The surface this nanobody came to cover on the copper homeostasis protein CutC homolog is mostly loops, with some strand and helix, and mixes hydrophobic with charged side chains. All structures and binding outcomes here were computed rather than measured.

Target: MSNRAVLEVIALDAGDAVAAQAGGADRLELVTDMAADGLTPSPGTFAAIRAAVDIPLRVMLRLTDGFAAGSAADRERLVRTAGQLRAAGAREFVLGFLDGDGAVDVPAVEELVGALDGCSWTFHRALDHAADRDALRKQLDGLPGLDTYLTAGSAAGVDDGLPVLLAEAARRGEPGYEQTVLVGGGLRLDHVPRLRAAGLDAFHIGGAARPDGWNHPVSATAVARWRNAVDATNPTDTPTTPPDTRAPAEPAGLNGAKGANGVEETVGG

Starting nanobody: QLQLVESGGGLVQAGGSMRLSCAASRNIIGYLMGWHRQAPGKQRELVAKIIGTSTEYADSVKGRFTISRDNTKNTVYLQMNSLKVEDTAVYYCAAEGPLYGIEYWGQGTQVTVSS

Here is the predicted structure of the unmutated complex.
């Protein structure tokens, strides 16, 4: 029987959410303030999106750019913010923190997770910036609610990270490798067949869903193209040919800012 | 939002040394940080980049330039040794956001290498 791939799309507001759902997204990651590389949206934004769509919503818990959890006061603000979002109905989250050495900030993660009883969460692309990916996965293994790692395999994106993605996919089921791998970060349509052939069945797009860039809405048509591509390359069916389809995300001259269609000079997700 | 301010540019004799600094307005842990340059009439090019402990250099500067960072000061440095006239350019500090690759650019600082 078909193994439906999960398609997660970044949404900033209710309009994005409606377009992403209409295009076939299974789940949304909610962020705001893309000028700061994606921060926690308000409870009001969450509520508006929740009212507009009925697919799962994962909310970013990140109050400043970078991966530091900050001072004790900053961590208290994170916990309070998580509480406000839970009061608004949020039950799924996205988070990740590193210390100055690139090790996972276990105390900060545990403190925030302690406020997320009964919630599910993704450890985001801080994993791609960890000094030791294997150590990080093992340190976080067993934490309540951690079901997903969002990763490109490399801080530089899927093109550079593909060997790591494939190697870690082959470790599925080992301690620290039981969580879903959600692939994102410079992800293109032509990566999908190879990733699906390796058993990677969850995909995350941001800029790729926005042909006109981050200052313009999600396109339901762009999301549908991704839905069709991830559905066409089912690893339980006949073997796929290697991908040769390129995302139309890289027009020359677009790059005064990050490129639309999810690829650059431009915003890479 | 992240702001980047370069300093340390100016006039230097060929064969000399200079250190550029880039002060970031926020924590830079997890950011891909880099230096780019644009010589008159040329396209902007990568000079050096650093993420975690990994560094990469353009072939034209390898062995002469060193990128480094001090996360406690939110500052990135470019140590430029054995400068050549060809190194004359506006030097830009750049950052890429760790989650979505959002680019941040400084205003640039002029480096002029005289023969």
């Amino acid at each position: 029987m078909s193994n439906r791939a999960v398609l997660e799309v970044i949404a900033l507001d209710a309009g994005d959410a409606v377009a992403a759902q209409a295009g076939g997204a299974d789940r949304l990651e909610l962020v705001t303030d893309m000028a700061a590389d994606g921060l926690t949206p308000s409870p009001g934004t969450f509520a508006a999106i929740r009212a507009a769509v009925d697919i799962p919503l994962r909310v970013m818990l990140r109050l400043t750019d970078g991966f530091a959890a900050g001072s004790a006061a900053d961590r208290e603000r994170l916990v309070r913010t998580a509480g406000q979002l839970r009061a608004a109905g949020a039950r799924e989250f996205v988070l990740g923190f590193l210390d100055g050495d690139g090790a996972v900030d276990v105390p900060a993660v545990e403190e925030l997770v302690g406020a997320l009883d009964g919630c599910s969460w993704t450890f985001h692309r801080a994993l791609d910036h960890a000094a030791d990916r294997d150590a990080l996965r093992k340190q976080l293994d067993g934490l309540p609610g951690l079901d997903t790692y969002l990763t490109a395999g490399s801080a530089a994106g899927v093109d550079d990270g593909l060997p790591v993605l494939l190697a870690e996919a082959a470790r599925r089921g080992e301690p620290g490798y039981e969580q879903t791998v959600l692939v994102g970060g410079g992800l293109r349509l032509d990566h999908v067949p190879r990733l699906r052939a390796a058993g990677l069945d969850a995909f995350h797009i941001g800029g790729a869903a926005r042909p006109d860039g981050w200052n313009h809405p999600v396109s339901a048509t762009a999301v549908a193209r991704w839905r069709n591509a991830v559905d066409a390359t089912n690893p339980t069916d006949t073997p796929t040919t290697p991908p040769d389809t390129r995302a139309p995300a890289e027009p020359a001259g677009l790059n005064g800012a990050k490129g639309a269609n999810g690829v650059e000079e431009t915003v890479g997700g | 939002q992240l702001q980047l301010v370069e300093s340390g540019g100016g006039l230097v004799q060929a064969g000399g040394s200079m250190r550029l600094s880039c002060a970031a307005s926020r924590n830079i842990i997890g950011y891909l940080m880099g230096w780019h340059r644009q010589a008159p009439g040329k396209q902007r090019e990568l000079v050096a980049k650093i993420i975690g402990t990994s560094t990469e250099y353009a072939d034209s500067v390898k062995g002469r330039f060193t990128i480094s960072r001090d996360n406690t000061k939110n500052t990135v440095y470019l140590q430029m040794n054995s400068l050549k006239v060809e190194d004359t350019a506006v030097y830009y500090c750049a950052a890429e956001g760790p989650l979505y690759g959002i680019e941040y650019w400084g205003q640039g600082t002029q480096v002029t290498v005289s023969s």

Numbering is sequential along each chain, not an antibody scheme. The starting nanobody, the first working design, had no reliable pose on the target.

In step 1, the CDR3 substitutions G97Y/E103D reduced predicted affinity. They added an aromatic ring and shortened an acidic side chain, but neither version docked convincingly, so contacts could not explain the loss.

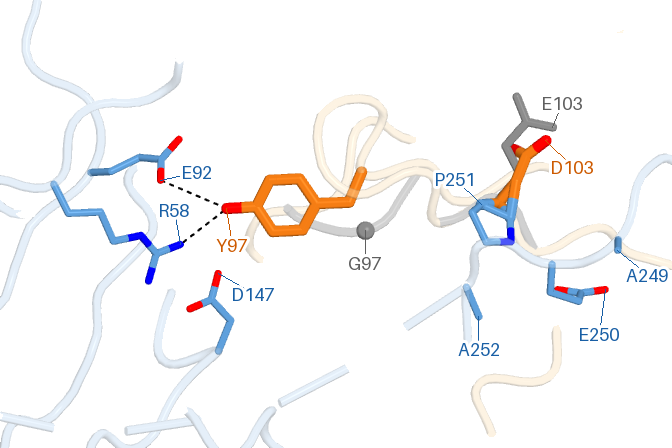
G97Y/E103D with the old binder laid onto the new pose, old side chains gray, new ones orange, and target residues, including Arg58, Glu92 and Asp147, blue. In every panel, a dashed line is a polar contact in that particular model; the discussion ignores those that don't recur across predictions.

Step 2 built G30E/G101E from the working design, and it was predicted to be the weaker binder. Glycines in CDR1 and CDR3 became acidic, again with no trustworthy pose to interpret.

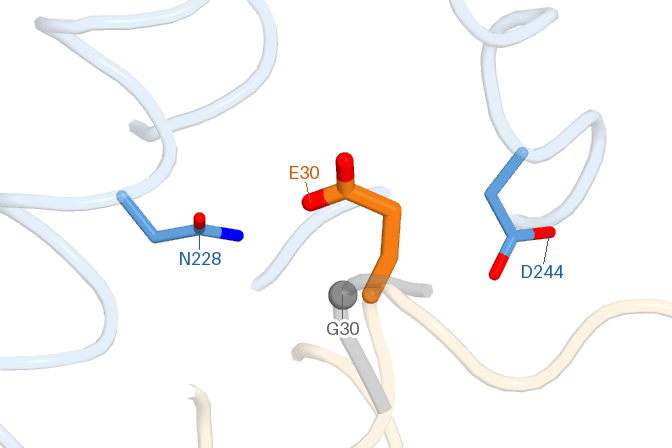
G30E near target Asn228 and Asp244, with the old binder laid onto the new pose.

Compared with the working design, the binder carrying G97T in step 3 showed a large gain in predicted affinity. A defined pose emerged, with CDR3 Thr97 resting against target Asp37 and hydrogen bonding to it. Threonine's hydroxyl suits a carboxylate, and its branched side chain may also have steadied the loop. This became the working design.

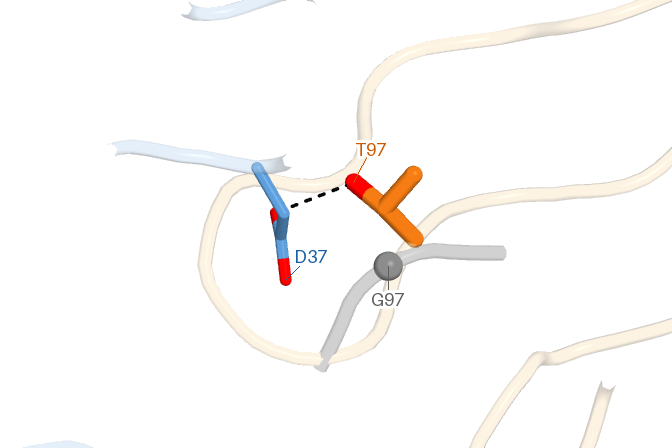
G97T beside target Asp37.

Carrying T97E/L99Y in step 4, the binder was greatly impaired in predicted binding. Its Thr97 had bonded to target Asp37, while Leu99 had nestled against target Arg62, Phe67, His124 and Arg125. No reliable pose remained. Charge repulsion from Asp37 or crowding by the tyrosine could have been responsible.

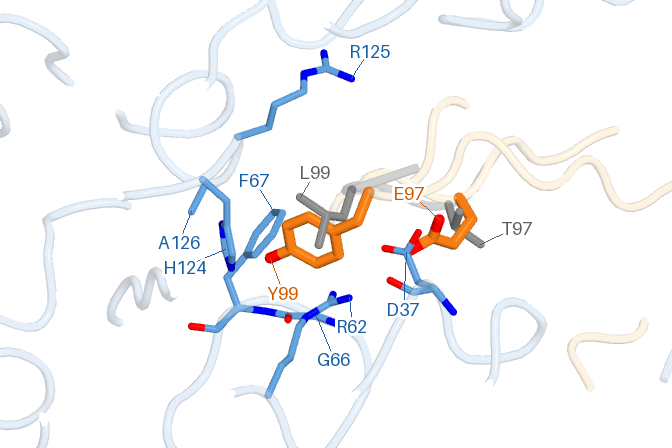
T97E/L99Y laid onto the earlier pose, near target Asp37, Arg62, Phe67, His124 and Arg125.

The consequence of M33L/E103W in step 5 was much weaker predicted binding. CDR1 position 33 made no lasting contact either way. In CDR3, Glu103 had lain against target Ala257, whereas Trp103 met target Glu264 in a shifted pose. These contacts did not explain so large a loss.

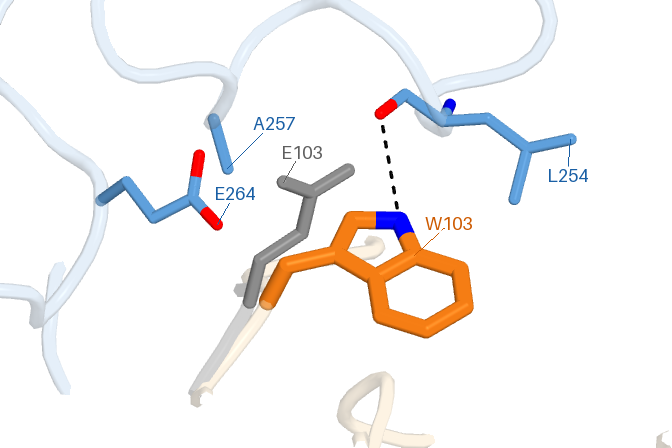
E103W near target Leu254, Ala257 and Glu264, with the old binder laid onto the new pose.

In step 6, P98G/G101A sharply reduced predicted affinity. CDR3 Pro98 had sat against target Phe67 and His129, its backbone hydrogen bonding to the latter, while binder Gly101 had grazed target Asp37. The variant could not be placed reliably, perhaps through lost proline rigidity, added bulk at 101, or both.

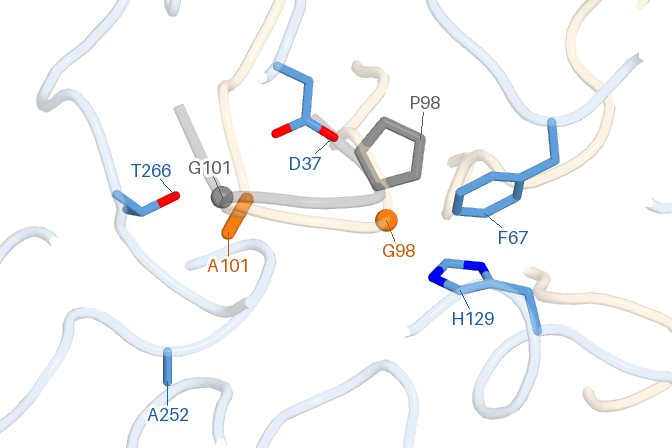
P98G/G101A with target Asp37, Phe67 and His129.

The I51V/G52H variant, built in step 7, was predicted to bind more strongly than the working design. In CDR2, Ile51 had contacted target Ala155, and Val51 reached Ala156 too. His52 hydrogen bonded to target His129, where glycine had had no steady partner. The pose shifted, bringing binder Glu56 near the like-charged target Asp160. Either substitution may have supplied the gain, and both were carried forward.

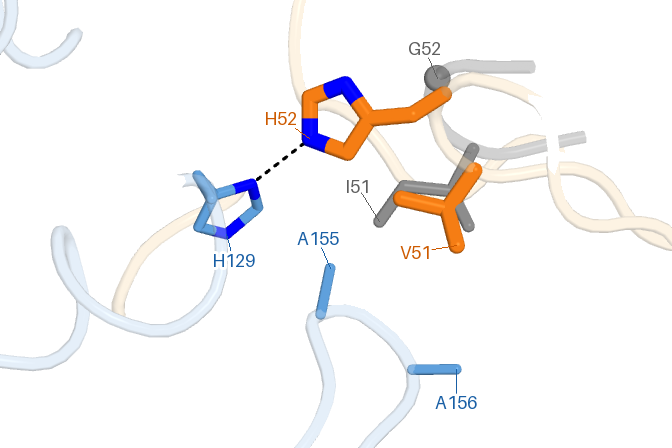
I51V/G52H with target His129, Ala155 and Ala156.

Against this new working design, P98A/L99E in step 8 showed a large loss of predicted affinity. Both original CDR3 residues had leaned on target Phe67, and the variant lacked a dependable pose. Removing the proline ring and putting a charge in leucine's place plausibly spoiled that packing, despite the target arginines nearby.

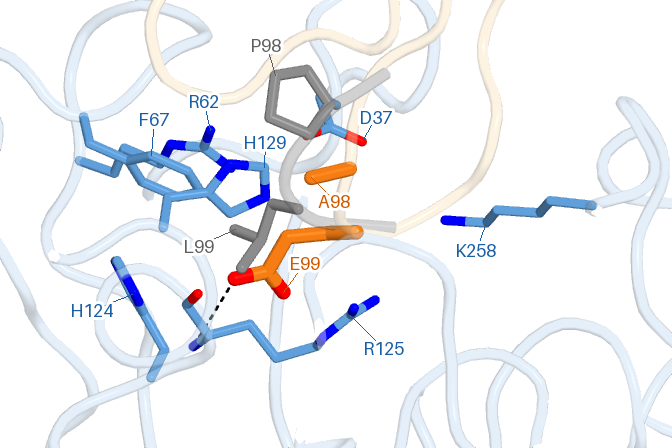
P98A/L99E with target Arg62, Phe67, His124, Arg125 and His129.

With G101K in step 9, the binder was severely impaired in modelled binding. Lys101 only brushed target Asp37, as glycine had, along with target Gly253. The pose moved, however, and binder Tyr100 lost its contact with target Val31, suggesting that a long side chain here disturbed the seating of CDR3.

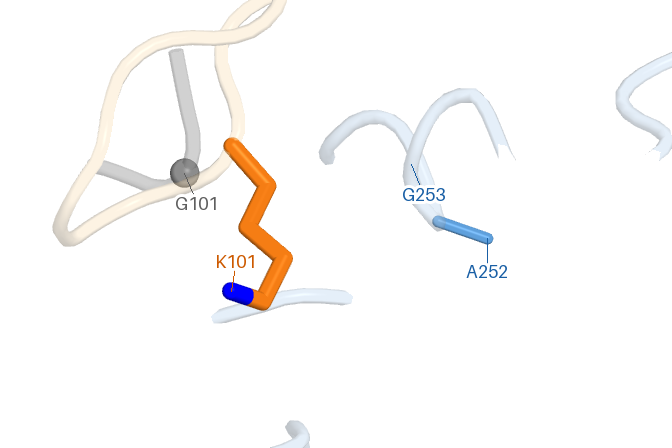
G101K with target Ala252 and Gly253.

The result of I102V in step 10 was roughly preserved predicted binding. CDR3 Ile102 had packed against target Met34, while the shorter valine only skimmed Met34 and Trp214. In the shifted pose, binder His52 settled against target His129, possibly compensating. The working design kept Ile102.

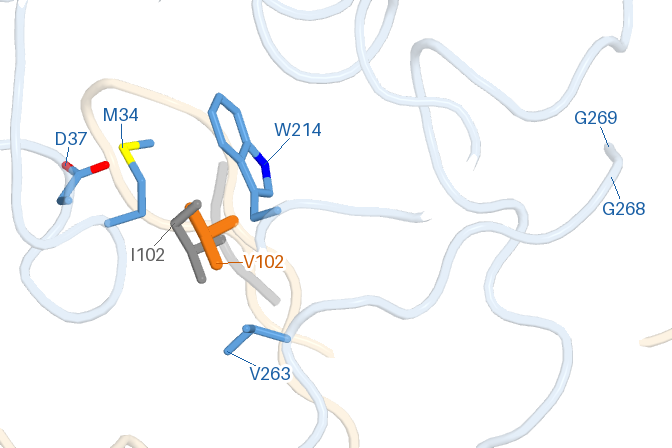
I102V with target Met34, Asp37 and Trp214.

In step 11, the P98S substitution greatly reduced predicted affinity. Replacing the proline that had fitted against target Phe67 and His129 was enough to leave no credible pose. Like glycine and alanine earlier, serine probably offered neither the ring's nonpolar surface nor its backbone restraint.

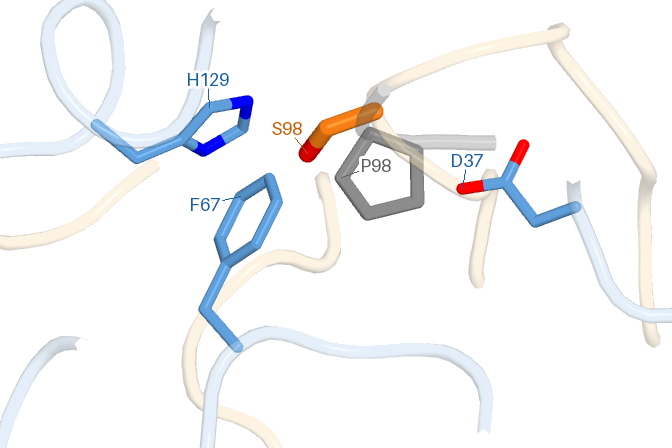
P98S with target Asp37, Phe67 and His129.

Step 12 built H52V from the working design, giving a weaker predicted binder. Valine could not keep histidine's hydrogen bond to target His129 and made only glancing contact with it and Ala155. As the pose shifted, binder Pro98 also lost its packing on His129. A new hydrogen bond from binder Tyr31 to target Asp65, and relief of the repulsion at target Asp160, apparently did not compensate.

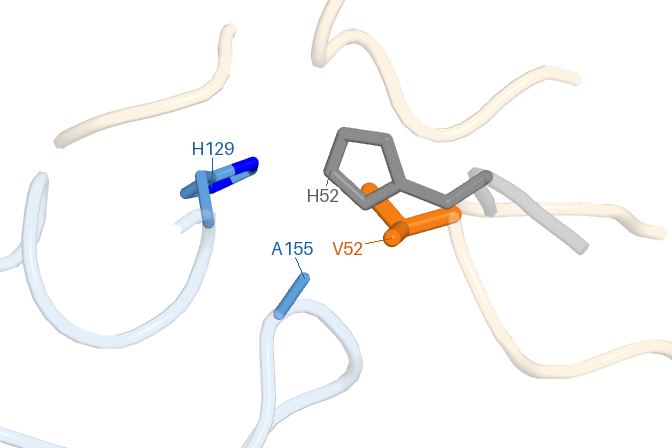
H52V with target His129 and Ala155.

Relative to the working design, the binder carrying E56K/T97G in step 13 showed a steep loss of predicted affinity. CDR2 Lys56 turned the repulsion with target Asp160 into a salt bridge, and binder Arg26 and Leu99 gained contacts with target Asp65 and Met60, respectively. Gly97, though, lost the hydrogen bond and most of the contact with target Asp37. Given step 3, that was the likelier cause, although E56K was never tried alone.

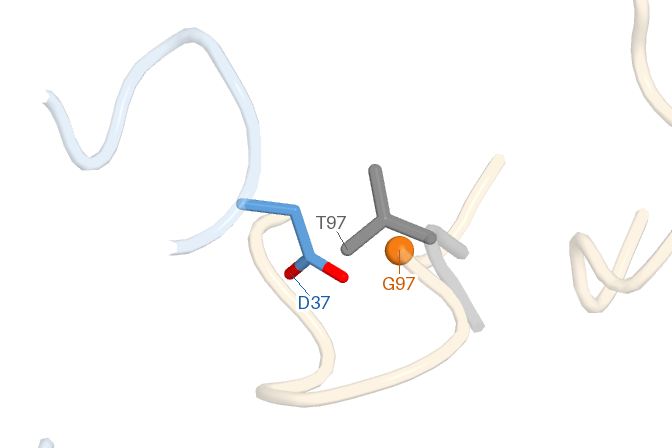
T97G beside target Asp37.

Carrying Y100A/G101R in step 14, the binder was heavily impaired in predicted binding. Its Tyr100 had fitted among target Ile10, Glu29, Val31, Met34, Asp37, Gly38 and Met60, hydrogen bonding to Glu29. The variant had no settled pose. Alanine presumably left that pocket empty, but arginine at 101 could also have hurt, as lysine had.

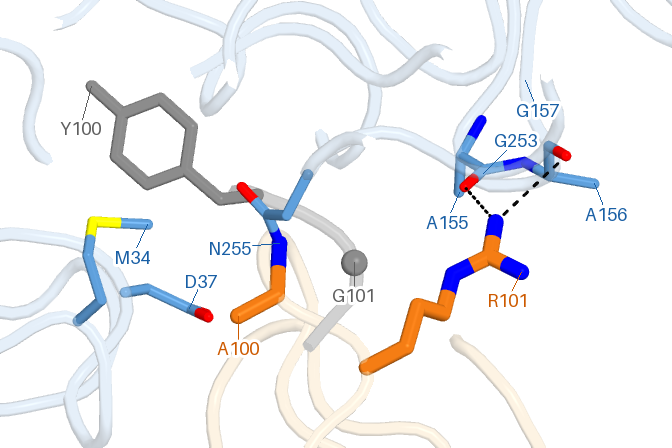
Y100A/G101R with target Met34, Asp37, Ala155 and Ala156.

The consequence of G30L/E96R in step 15 was strengthened predicted binding. CDR1 Gly30 had scarcely reached target His129, whereas Leu30 lay against target Gly66 and Phe67, and binder His52 gained packing on His129. CDR3 position 96 had no persistent contact before or after. The added hydrophobic contact was a plausible explanation, but the charge reversal may have contributed. Both substitutions were kept.

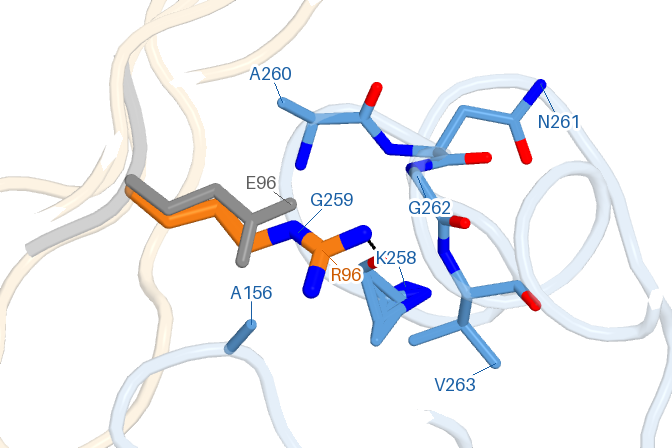
E96R with target Ala156 and the stretch from Lys258 to Val263.

The best design overall carried G30L/I51V/G52H/E96R/G97T, had a confidently modelled interface, and was predicted to bind far better than the start.

Its sequence: QLQLVESGGGLVQAGGSMRLSCAASRNIILYLMGWHRQAPGKQRELVAKIVHTSTEYADSVKGRFTISRDNTKNTVYLQMNSLKVEDTAVYYCAARTPLYGIEYWGQGTQVTVSS

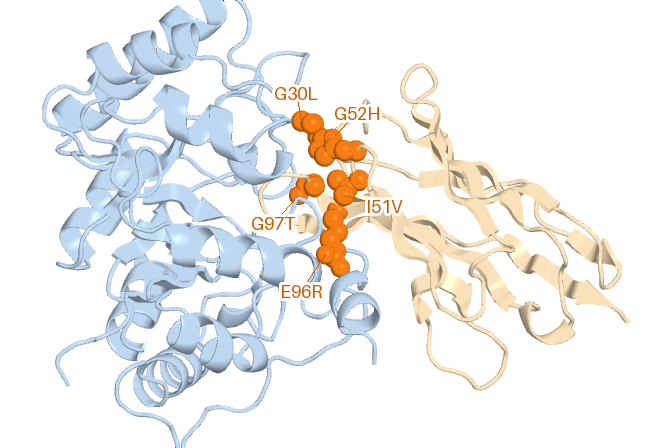
The whole final complex, with the target pale blue, the binder pale orange, and side chains that differ from the start as orange spheres.

The predictions favored an interface carried by CDR3: Thr97 as a small hydrogen bond donor to target Asp37, rigid Pro98 and aliphatic Leu99 against target Phe67, and Tyr100 filling a largely hydrophobic pocket while bonding to target Glu29. Binder position 101 did best as glycine, and 102 accepted isoleucine or valine. Around that core, they favored histidine at 52 facing target His129, with nonpolar Leu30 and Val51, though each of those two was tested only in a pair. Binder Arg26 and Lys49, never varied, formed salt bridges with target Asp65 and Asp160. The predictions argued against replacing Pro98, giving up Thr97 even alongside a new salt bridge, or putting a long basic side chain at 101. On the evidence of paired substitutions only, they also disfavored acids at 97 or 99 and trimming Tyr100.